Side-chain replacements in a nanobody against an IS30-like HTH domain protein

The target is a transposase IS30-like HTH domain-containing protein.

Target sequence: MEATVQRKTLTMEDRKVLAEMWAAGERAAVIAVKLGVCPDTVYKELKRGYTGTLNELSRPAYDPARGQAEYQRRLRNRGRWRRDKEEHHGAEAET

Starting nanobody, numbered sequentially rather than by an antibody scheme: QVQLQESGGGLVQPGGSLRLSCAASGTLFSYLTLGWYRQAPGKERELVASIDSFGRTKYAESVEGRFTISRDNVKNTLYLQMNSLKPEDTAMYYCRDFINNSWGQGTQVTVSS

Structure prediction before any mutation:
Amino acid sequence: MEATVQRKTLTMEDRKVLAEMWAAGERAAVIAVKLGVCPDTVYKELKRGYTGTLNELSRPAYDPARGQAEYQRRLRNRGRWRRDKEEHHGAEAET
Amino acid sequence: QVQLQESGGGLVQPGGSLRLSCAASGTLFSYLTLGWYRQAPGKERELVASIDSFGRTKYAESVEGRFTISRDNVKNTLYLQMNSLKPEDTAMYYCRDFINNSWGQGTQVTVSS
């Protein structure tokens, strides 16, 4: 049984496609269709890879290497019960 | 799809204050980067302030120290507190969702004696 391929965890190649389409001004819904994911996955990935600046189209800039690193960091932290306020460091570690 | 609706504009004396609100509909508000733009007659629309999904803010030099952008992720609302208003702040003010490139219809701010 191919257990996980269709659930579609974004690969680094997927993140590079997302980055190219995002930088070209493509809508998140179109990117989601291209990658075979739901739009929520694209929004969450854009936040993971957000560089802190706007790109030339005035969109939040996205870096695929940052996105992958942040995803893997959160995967290592899955299951932690420590809750932090929004102003706490390591904000994406909240669960 | 995010829909945006501004309110809180009006007529105010120089030196006065106003607070603009932008109500957002839709999901995932906490993931958005949001901002306020303004457009005076005969001028291009300009960025006034922005706030990202981590709460980091950025301001145009002309408003820094006088305007404060903030967001309430529970109420799905973006705010602009405008203090020490000057006649040159007179403009239509728009909120913007940078992720979806969505705009509100605007609220007029007029600063005159």
């Amino acid at each position: 049984m191919e257990a996980t391929v269709q659930r579609k965890t974004l690969t680094m190649e997927d993140r590079k496609v997302l980055a190219e389409m995002w930088a070209a001004g493509e809508r998140a819904a179109v990117i989601a269709v291209k990658l075979g994911v739901c739009p929520d996955t694209v929004y969450k990935e854009l936040k993971r890879g957000y560089t802190g600046t706007l790109n030339e189209l005035s969109r939040p800039a996205y870096d695929p290497a940052r996105g992958q690193a942040e995803y893997q960091r959160r995967l290592r932290n899955r299951g932690r019960w420590r809750r932090d306020k929004e102003e706490h460091h390591g904000a994406e570690a909240e669960t | 799809q995010v829909q945006l609706q501004e309110s809180g504009g009006g007529l105010v004396q120089p030196g006065g204050s106003l607070r603009l609100s932008c109500a957002a509909s839709g999901t995932l508000f906490s993931y958005l980067t949001l901002g306020w733009y303004r457009q005076a007659p005969g001028k291009e629309r300009e960025l006034v302030a922005s706030i990202d999904s981590f709460g980091r803010t950025k301001y145009a030099e002309s408003v820094e120290g006088r305007f404060t952008i903030s967001r309430d992720n529970v109420k799905n609302t973006l705010y602009l507190q405008m203090n020490s208003l000057k006649p040159e702040d007179t403009a239509m003010y728009y909120c913007r969702d940078f992720i979806n490139n969505s705009w509100g219809q605007g609220t007029q701010v007029t600063v005159s004696s």

All structures and binding outcomes here are predictions from a computer model and its scoring of the interface, not measurements.

The first variant changes phenylalanine 98 to histidine in the nanobody's CDR3, and it is far superior to the starting design by the score. The model cannot place the starting nanobody on the target with confidence, so Phe98 has no reliable contacts to compare. His98 forms a hydrogen bond to the backbone of target Ser58. Histidine keeps a flat ring but adds nitrogens that can donate or accept a hydrogen bond, which plausibly gives CDR3 an anchor on this target loop. This variant becomes the reference, the best design so far and the one on which new replacements are made.

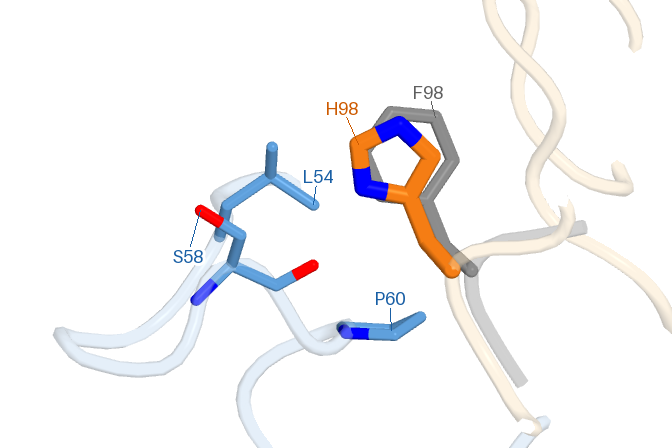
Phenylalanine 98 to histidine, with the old side chain in gray, the new one in orange and target Leu54, Ser58 and Pro60 in blue. Throughout, dashed lines are the polar contacts of just the one model drawn; the text counts only contacts that most of the models share.

Changing asparagine 100 to aspartate, also in CDR3, is expected to enhance affinity. Asn100 already hydrogen bonds to target Tyr43, which lies in a helix, and Asp100 keeps that bond while also resting against the tyrosine. The two side chains are almost the same shape, but a carboxylate is a stronger acceptor for a tyrosine hydroxyl than an amide is, which may account for the gain. Asp100 joins His98 in the reference.

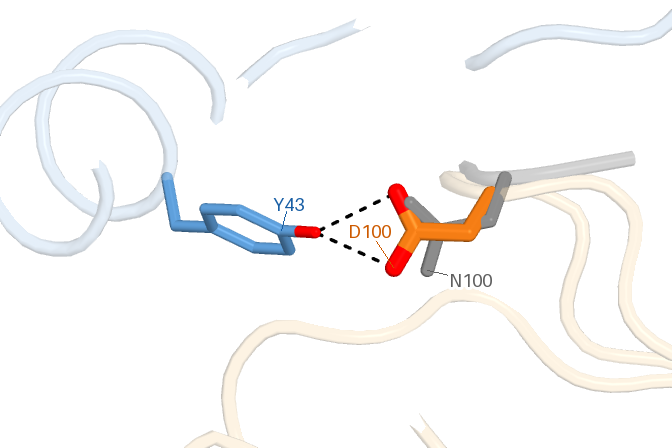
Asparagine 100 to aspartate beside target Tyr43.

The next variant combines leucine 28 to isoleucine in CDR1, phenylalanine 54 to tyrosine in CDR2 and isoleucine 99 to serine in CDR3. It is predicted to bind more tightly. Leu28 lies against target Asp40 and Tyr43, whereas Ile28 keeps only Tyr43. Tyr54 retains the phenylalanine's contacts with target Lys47 and Tyr50 and adds a hydrogen bond to the Lys47 backbone, something its new hydroxyl makes possible. Ser99 gives up the isoleucine's contacts with target Trp22 and Tyr43, stays against Pro60, and hydrogen bonds through its own backbone to target Arg59.

The new hydrogen bonds may outweigh the lost nonpolar contact, though the gain cannot be assigned to any one replacement. All three are carried into the reference.

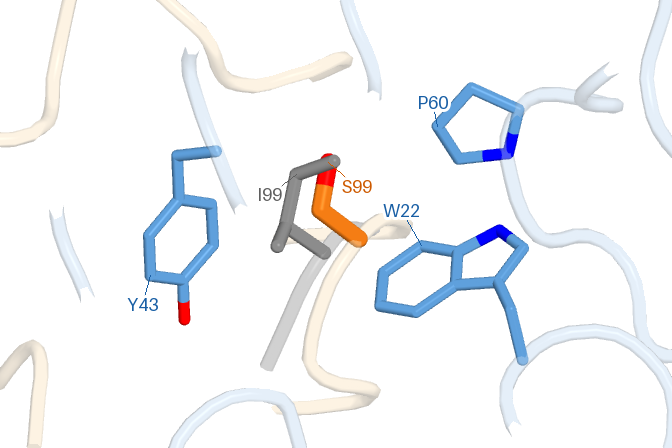
Isoleucine 99 to serine, with target Trp22, Tyr43 and Pro60.

With serine 53 changed to leucine in CDR2, the nanobody is predicted to bind much more weakly. Ser53 sits against target Lys47, and Leu53 reaches Tyr50 as well, so the contacts alone do not explain the drop. Perhaps a bulky, branched side chain fits poorly where the neighboring binder residues Asp52 and Tyr54 already meet Tyr50. The reference keeps Ser53.

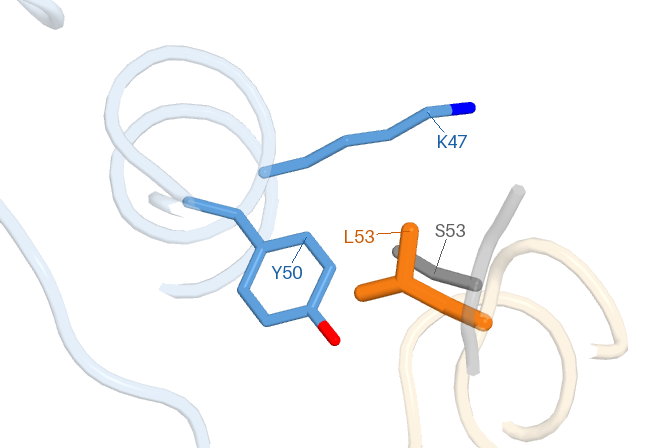
Serine 53 to leucine near target Lys47 and Tyr50.

Threonine 33 to proline, in CDR1, is expected to hurt a great deal. Thr33 rests on target Pro60, and once it is replaced the model no longer finds a dependable binding arrangement. Proline removes a backbone NH and restricts the backbone angles, so the damage may come from a distorted CDR1 as well as from the missing threonine. The replacement is dropped.

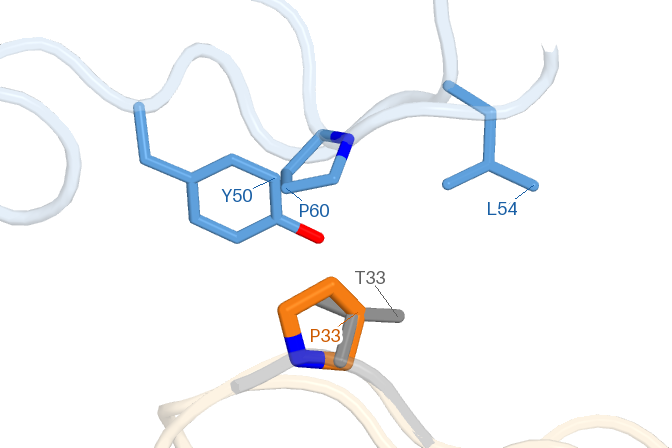
Threonine 33 to proline, overlaid on the reference pose, with target Tyr50, Leu54 and Pro60.

Threonine 33 to proline then appears together with arginine 56 to lysine and lysine 58 to arginine, both in CDR2. The combination is far inferior by the score. In the reference, Arg56 only grazes target Tyr50 and Gly52, and binder Lys58 has no consistent partner on the target. The variant again cannot be docked with confidence. Since proline alone causes a loss of this kind, it is a sufficient explanation, and the two conservative swaps evidently do not rescue it. None of the three is kept.

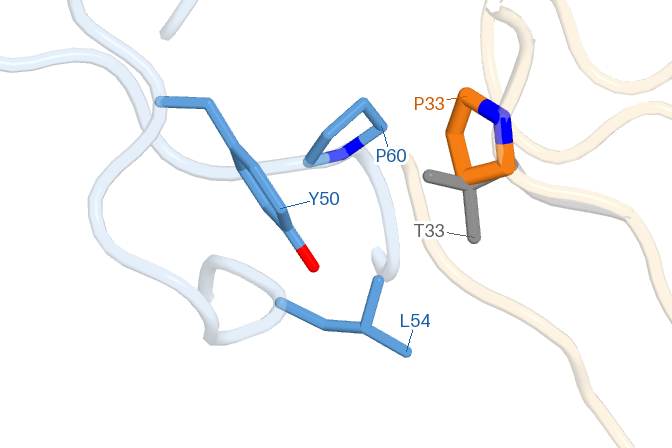
Threonine 33 to proline from the combined variant, overlaid on the reference pose near target Tyr50, Leu54 and Pro60.

On its own, lysine 58 to arginine leaves predicted binding essentially unchanged. Neither side chain makes lasting contact with the target, and both carry a positive charge, so the interface has little reason to respond. This supports proline as the main cause in the previous variant. The reference stays as it is, with Lys58.

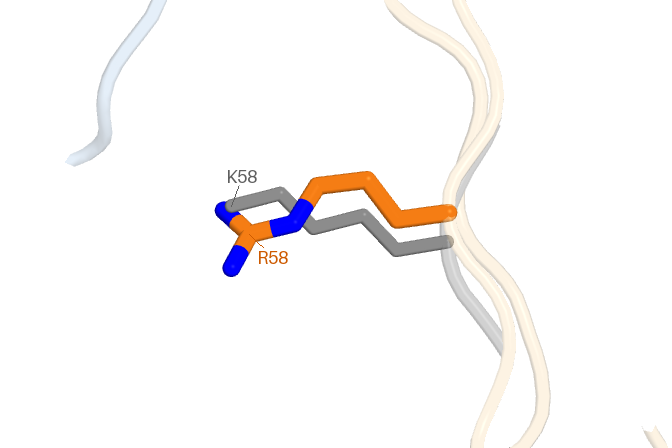
Lysine 58 to arginine, with no target residue near enough to be drawn.

Another variant changes tyrosine 54 to arginine, serine 99 to alanine and aspartate 100 to threonine, and it is expected to reduce affinity sharply. All three original residues take part in hydrogen bonds, with target Lys47, Arg59 and Tyr43 respectively. The new residues have no trustworthy contacts because the placement of the whole nanobody becomes uncertain. Disturbing CDR2 and CDR3 together probably removes too much support, but the share of each replacement is unknown, and the set is discarded.

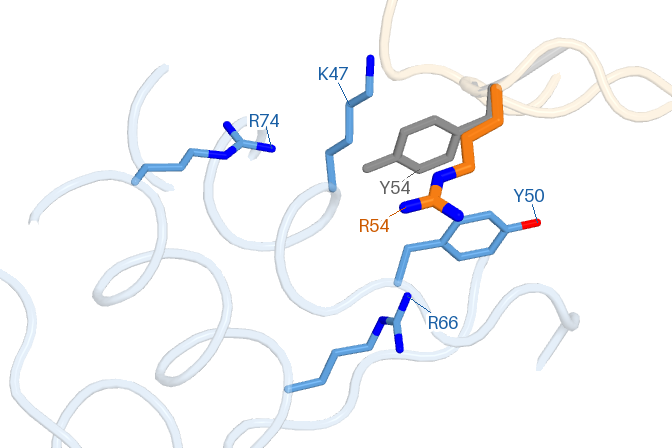
Tyrosine 54 to arginine, superimposed on the reference pose, with target Lys47, Tyr50, Arg66 and Arg74.

Threonine 27 to serine in CDR1, serine 53 to phenylalanine and aspartate 100 to threonine together give a variant predicted to bind far more weakly. Thr27 only brushes target Asp40, and Ser27 has no regular contact. Phe53 spreads over target Lys47, Tyr50 and Pro60, where serine meets only Lys47. Thr100 loses the hydrogen bond to target Tyr43 and hardly reaches that residue.

Unchanged binder residues are affected too: Leu32 comes away from target Tyr43, and Thr33 and Ser99 come away from target Pro60. One reading is that the large ring at 53 props the interface open, in keeping with the leucine result, although the lost aspartate could matter as much. The reference is unchanged.

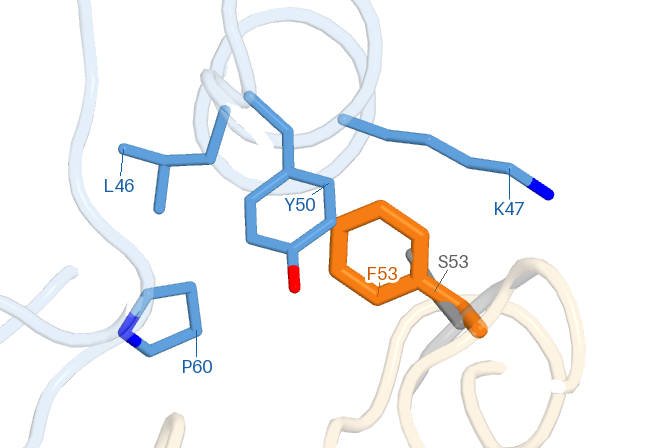
Serine 53 to phenylalanine among target Leu46, Lys47, Tyr50 and Pro60.

Leucine 32 to valine, in CDR1, is inferior by the score. Leu32 lies against target Tyr43, while valine, shorter by a carbon, makes only glancing contact. Both are hydrophobic, so the likely issue is reach, and Leu32 stays.

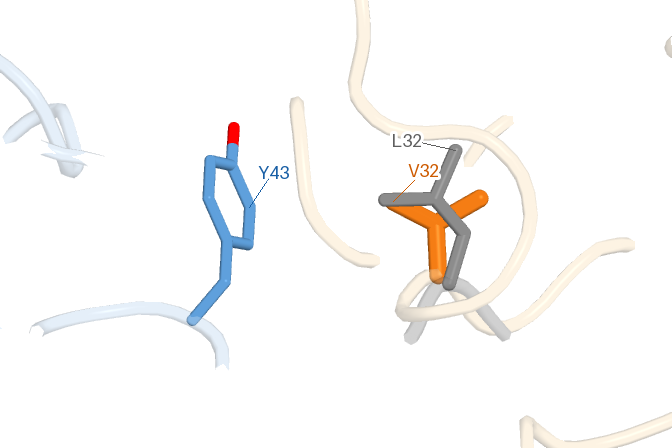
Leucine 32 to valine next to target Tyr43.

A large reduction in affinity is expected from changing aspartate 100 to leucine. Asp100 both touches and hydrogen bonds to target Tyr43, whereas the leucine variant has no well-defined binding mode. Leucine branches at the same carbon as aspartate, but its side chain cannot form hydrogen bonds, which suggests that this position depends on polar chemistry more than on shape. Aspartate is retained.

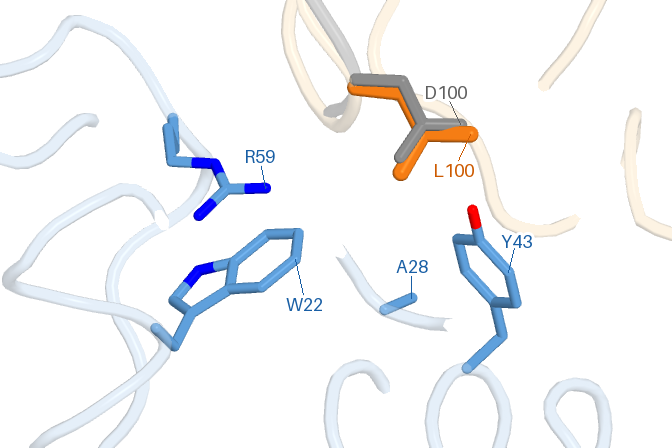
Aspartate 100 to leucine, overlaid on the reference pose, with target Trp22, Ala28, Tyr43 and Arg59.

The next variant carries leucine 32 to lysine, aspartate 52 to tryptophan and serine 99 to tyrosine, one in each CDR, and it is far inferior by the score. In the reference, Leu32 contacts target Tyr43, Asp52 lies against target Tyr50 and hydrogen bonds to it, and Ser99 meets target Arg59 and Pro60. The model gives no convincing complex for the variant. A charge at a hydrophobic contact or a large ring in place of either small polar residue could be responsible, and these effects cannot be separated. All three replacements are left behind.

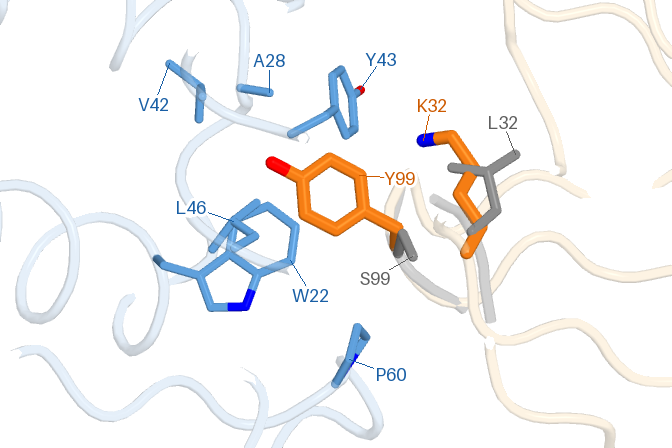
Serine 99 to tyrosine and leucine 32 to lysine, superimposed on the reference pose, with target residues including Trp22, Tyr43 and Pro60.

Changing aspartate 100 to tyrosine is expected to hurt severely. As with leucine, the model cannot settle on a placement, so nothing identifiable takes over from the aspartate's bond to target Tyr43. Tyrosine can hydrogen bond, but its hydroxyl sits much farther from the backbone. Taken with the asparagine result, this suggests a need for a short side chain with a well-placed acceptor. Asp100 remains.

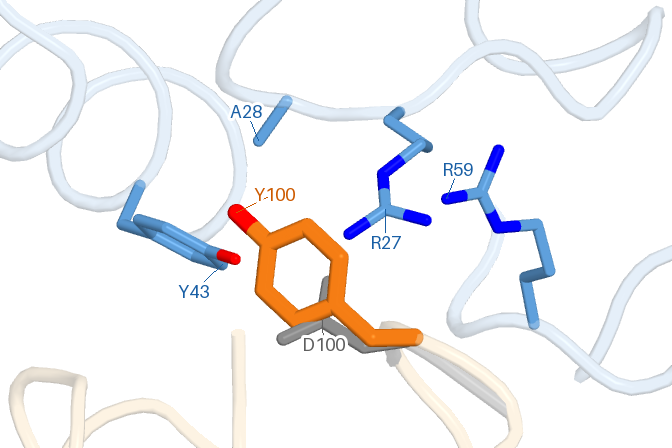
Aspartate 100 to tyrosine, overlaid on the reference pose, with target Arg27, Ala28, Tyr43 and Arg59.

With serine 99 changed to arginine, predicted binding is much weaker. Arg99 contacts target Trp22, Tyr43 and Pro60, as the earlier isoleucine does, but lacks serine's backbone hydrogen bond to Arg59. Binder His98 gains a contact with target Leu54, while in CDR1 Ile28 and Leu32 lose target Tyr43 and Thr33 loses target Pro60. The long side chain seems to make its own contacts at the cost of displacing CDR1. The reference keeps Ser99.

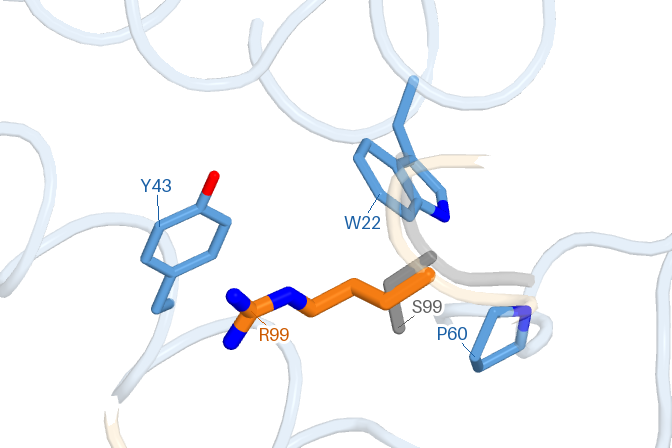
Serine 99 to arginine, with target Trp22, Tyr43 and Pro60.

Tyrosine 54 to arginine, this time alone, is expected to reduce affinity. Tyr54 lies against target Lys47 and Tyr50 and bonds to the Lys47 backbone. Arg54 leaves Lys47, stays on Tyr50 and bonds to that residue's backbone instead. It also brings its positive charge near target Arg66, and binder Thr33 loses contact with target Pro60. Repulsion and poorer packing are plausible causes. The loss is smaller than when positions 99 and 100 change as well, so one or both of those replacements probably contribute there. Tyr54 is kept.

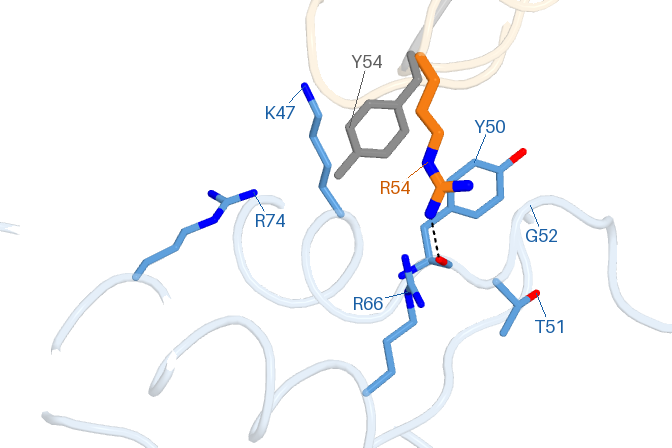
Tyrosine 54 to arginine, with target residues including Lys47, Tyr50 and Arg66.

A variant with isoleucine 28 to leucine, threonine 33 to serine and tyrosine 54 to phenylalanine is predicted to bind far more weakly. Leu28 touches target Asp40 again as well as Tyr43, Ser33 meets target Pro60 as threonine does, and Phe54 still lies against target Lys47 and Tyr50. What disappears is hydrogen bonding, from binder position 54 to the Lys47 backbone and from the unchanged His98 to the backbone of target Ser58. These losses may explain why such conservative replacements cost so much, though no single one can be blamed. The variant is not adopted.

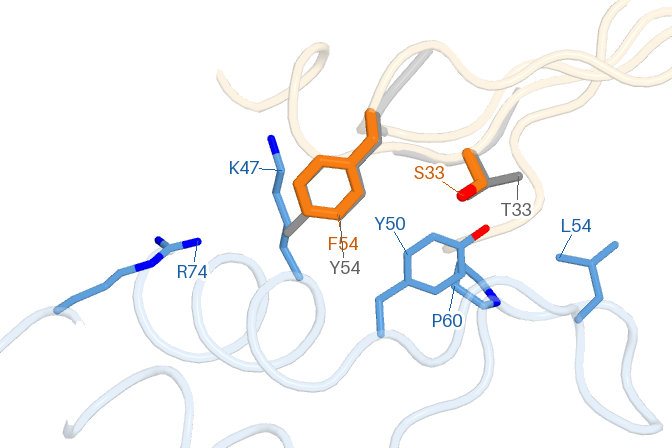
Tyrosine 54 to phenylalanine and threonine 33 to serine, with target Lys47, Tyr50, Leu54, Pro60 and Arg74.

The best design overall is therefore the third variant, which differs from the start by Ile28, Tyr54, His98, Ser99 and Asp100. It is far superior to the starting nanobody by the score, and its interface is predicted with confidence.

Final sequence: QVQLQESGGGLVQPGGSLRLSCAASGTIFSYLTLGWYRQAPGKERELVASIDSYGRTKYAESVEGRFTISRDNVKNTLYLQMNSLKPEDTAMYYCRDHSDNSWGQGTQVTVSS

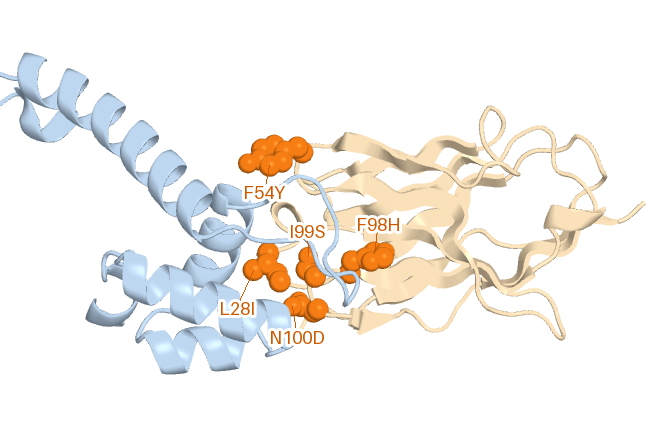
The whole final complex, with the target in pale blue, the nanobody in pale orange and the side chains that differ from the start as orange spheres.

The predictions favor a binder that holds the target's helix at Tyr43 and Lys47 together with the loop from Tyr50 to Pro60. In CDR1, that means hydrophobic side chains at 28 and 32 against target Tyr43, with leucine's reach preferred at 32, plus Tyr31 across target Tyr43, Lys44 and Lys47, and Thr33 on target Pro60. In CDR2, the favored pattern is Asp52 bonded to target Tyr50, a small residue at 53, and a tyrosine at 54 that offers both a ring and a bond to the Lys47 backbone. In CDR3, it is histidine at 98 for the target's Ser58 backbone, a small serine at 99 beside target Arg59 and Pro60, and aspartate at 100 for target Tyr43. His98 and Asp100 have the clearest support, since each improves predicted binding as a single replacement.

The predictions disfavor bulk at binder position 53, proline at 33, arginine at 54 or 99, and leucine or tyrosine at 100. On this target, a larger side chain that touches more of the surface is not expected to help if it costs hydrogen bonds or pulls CDR1 away from Tyr43 and Pro60.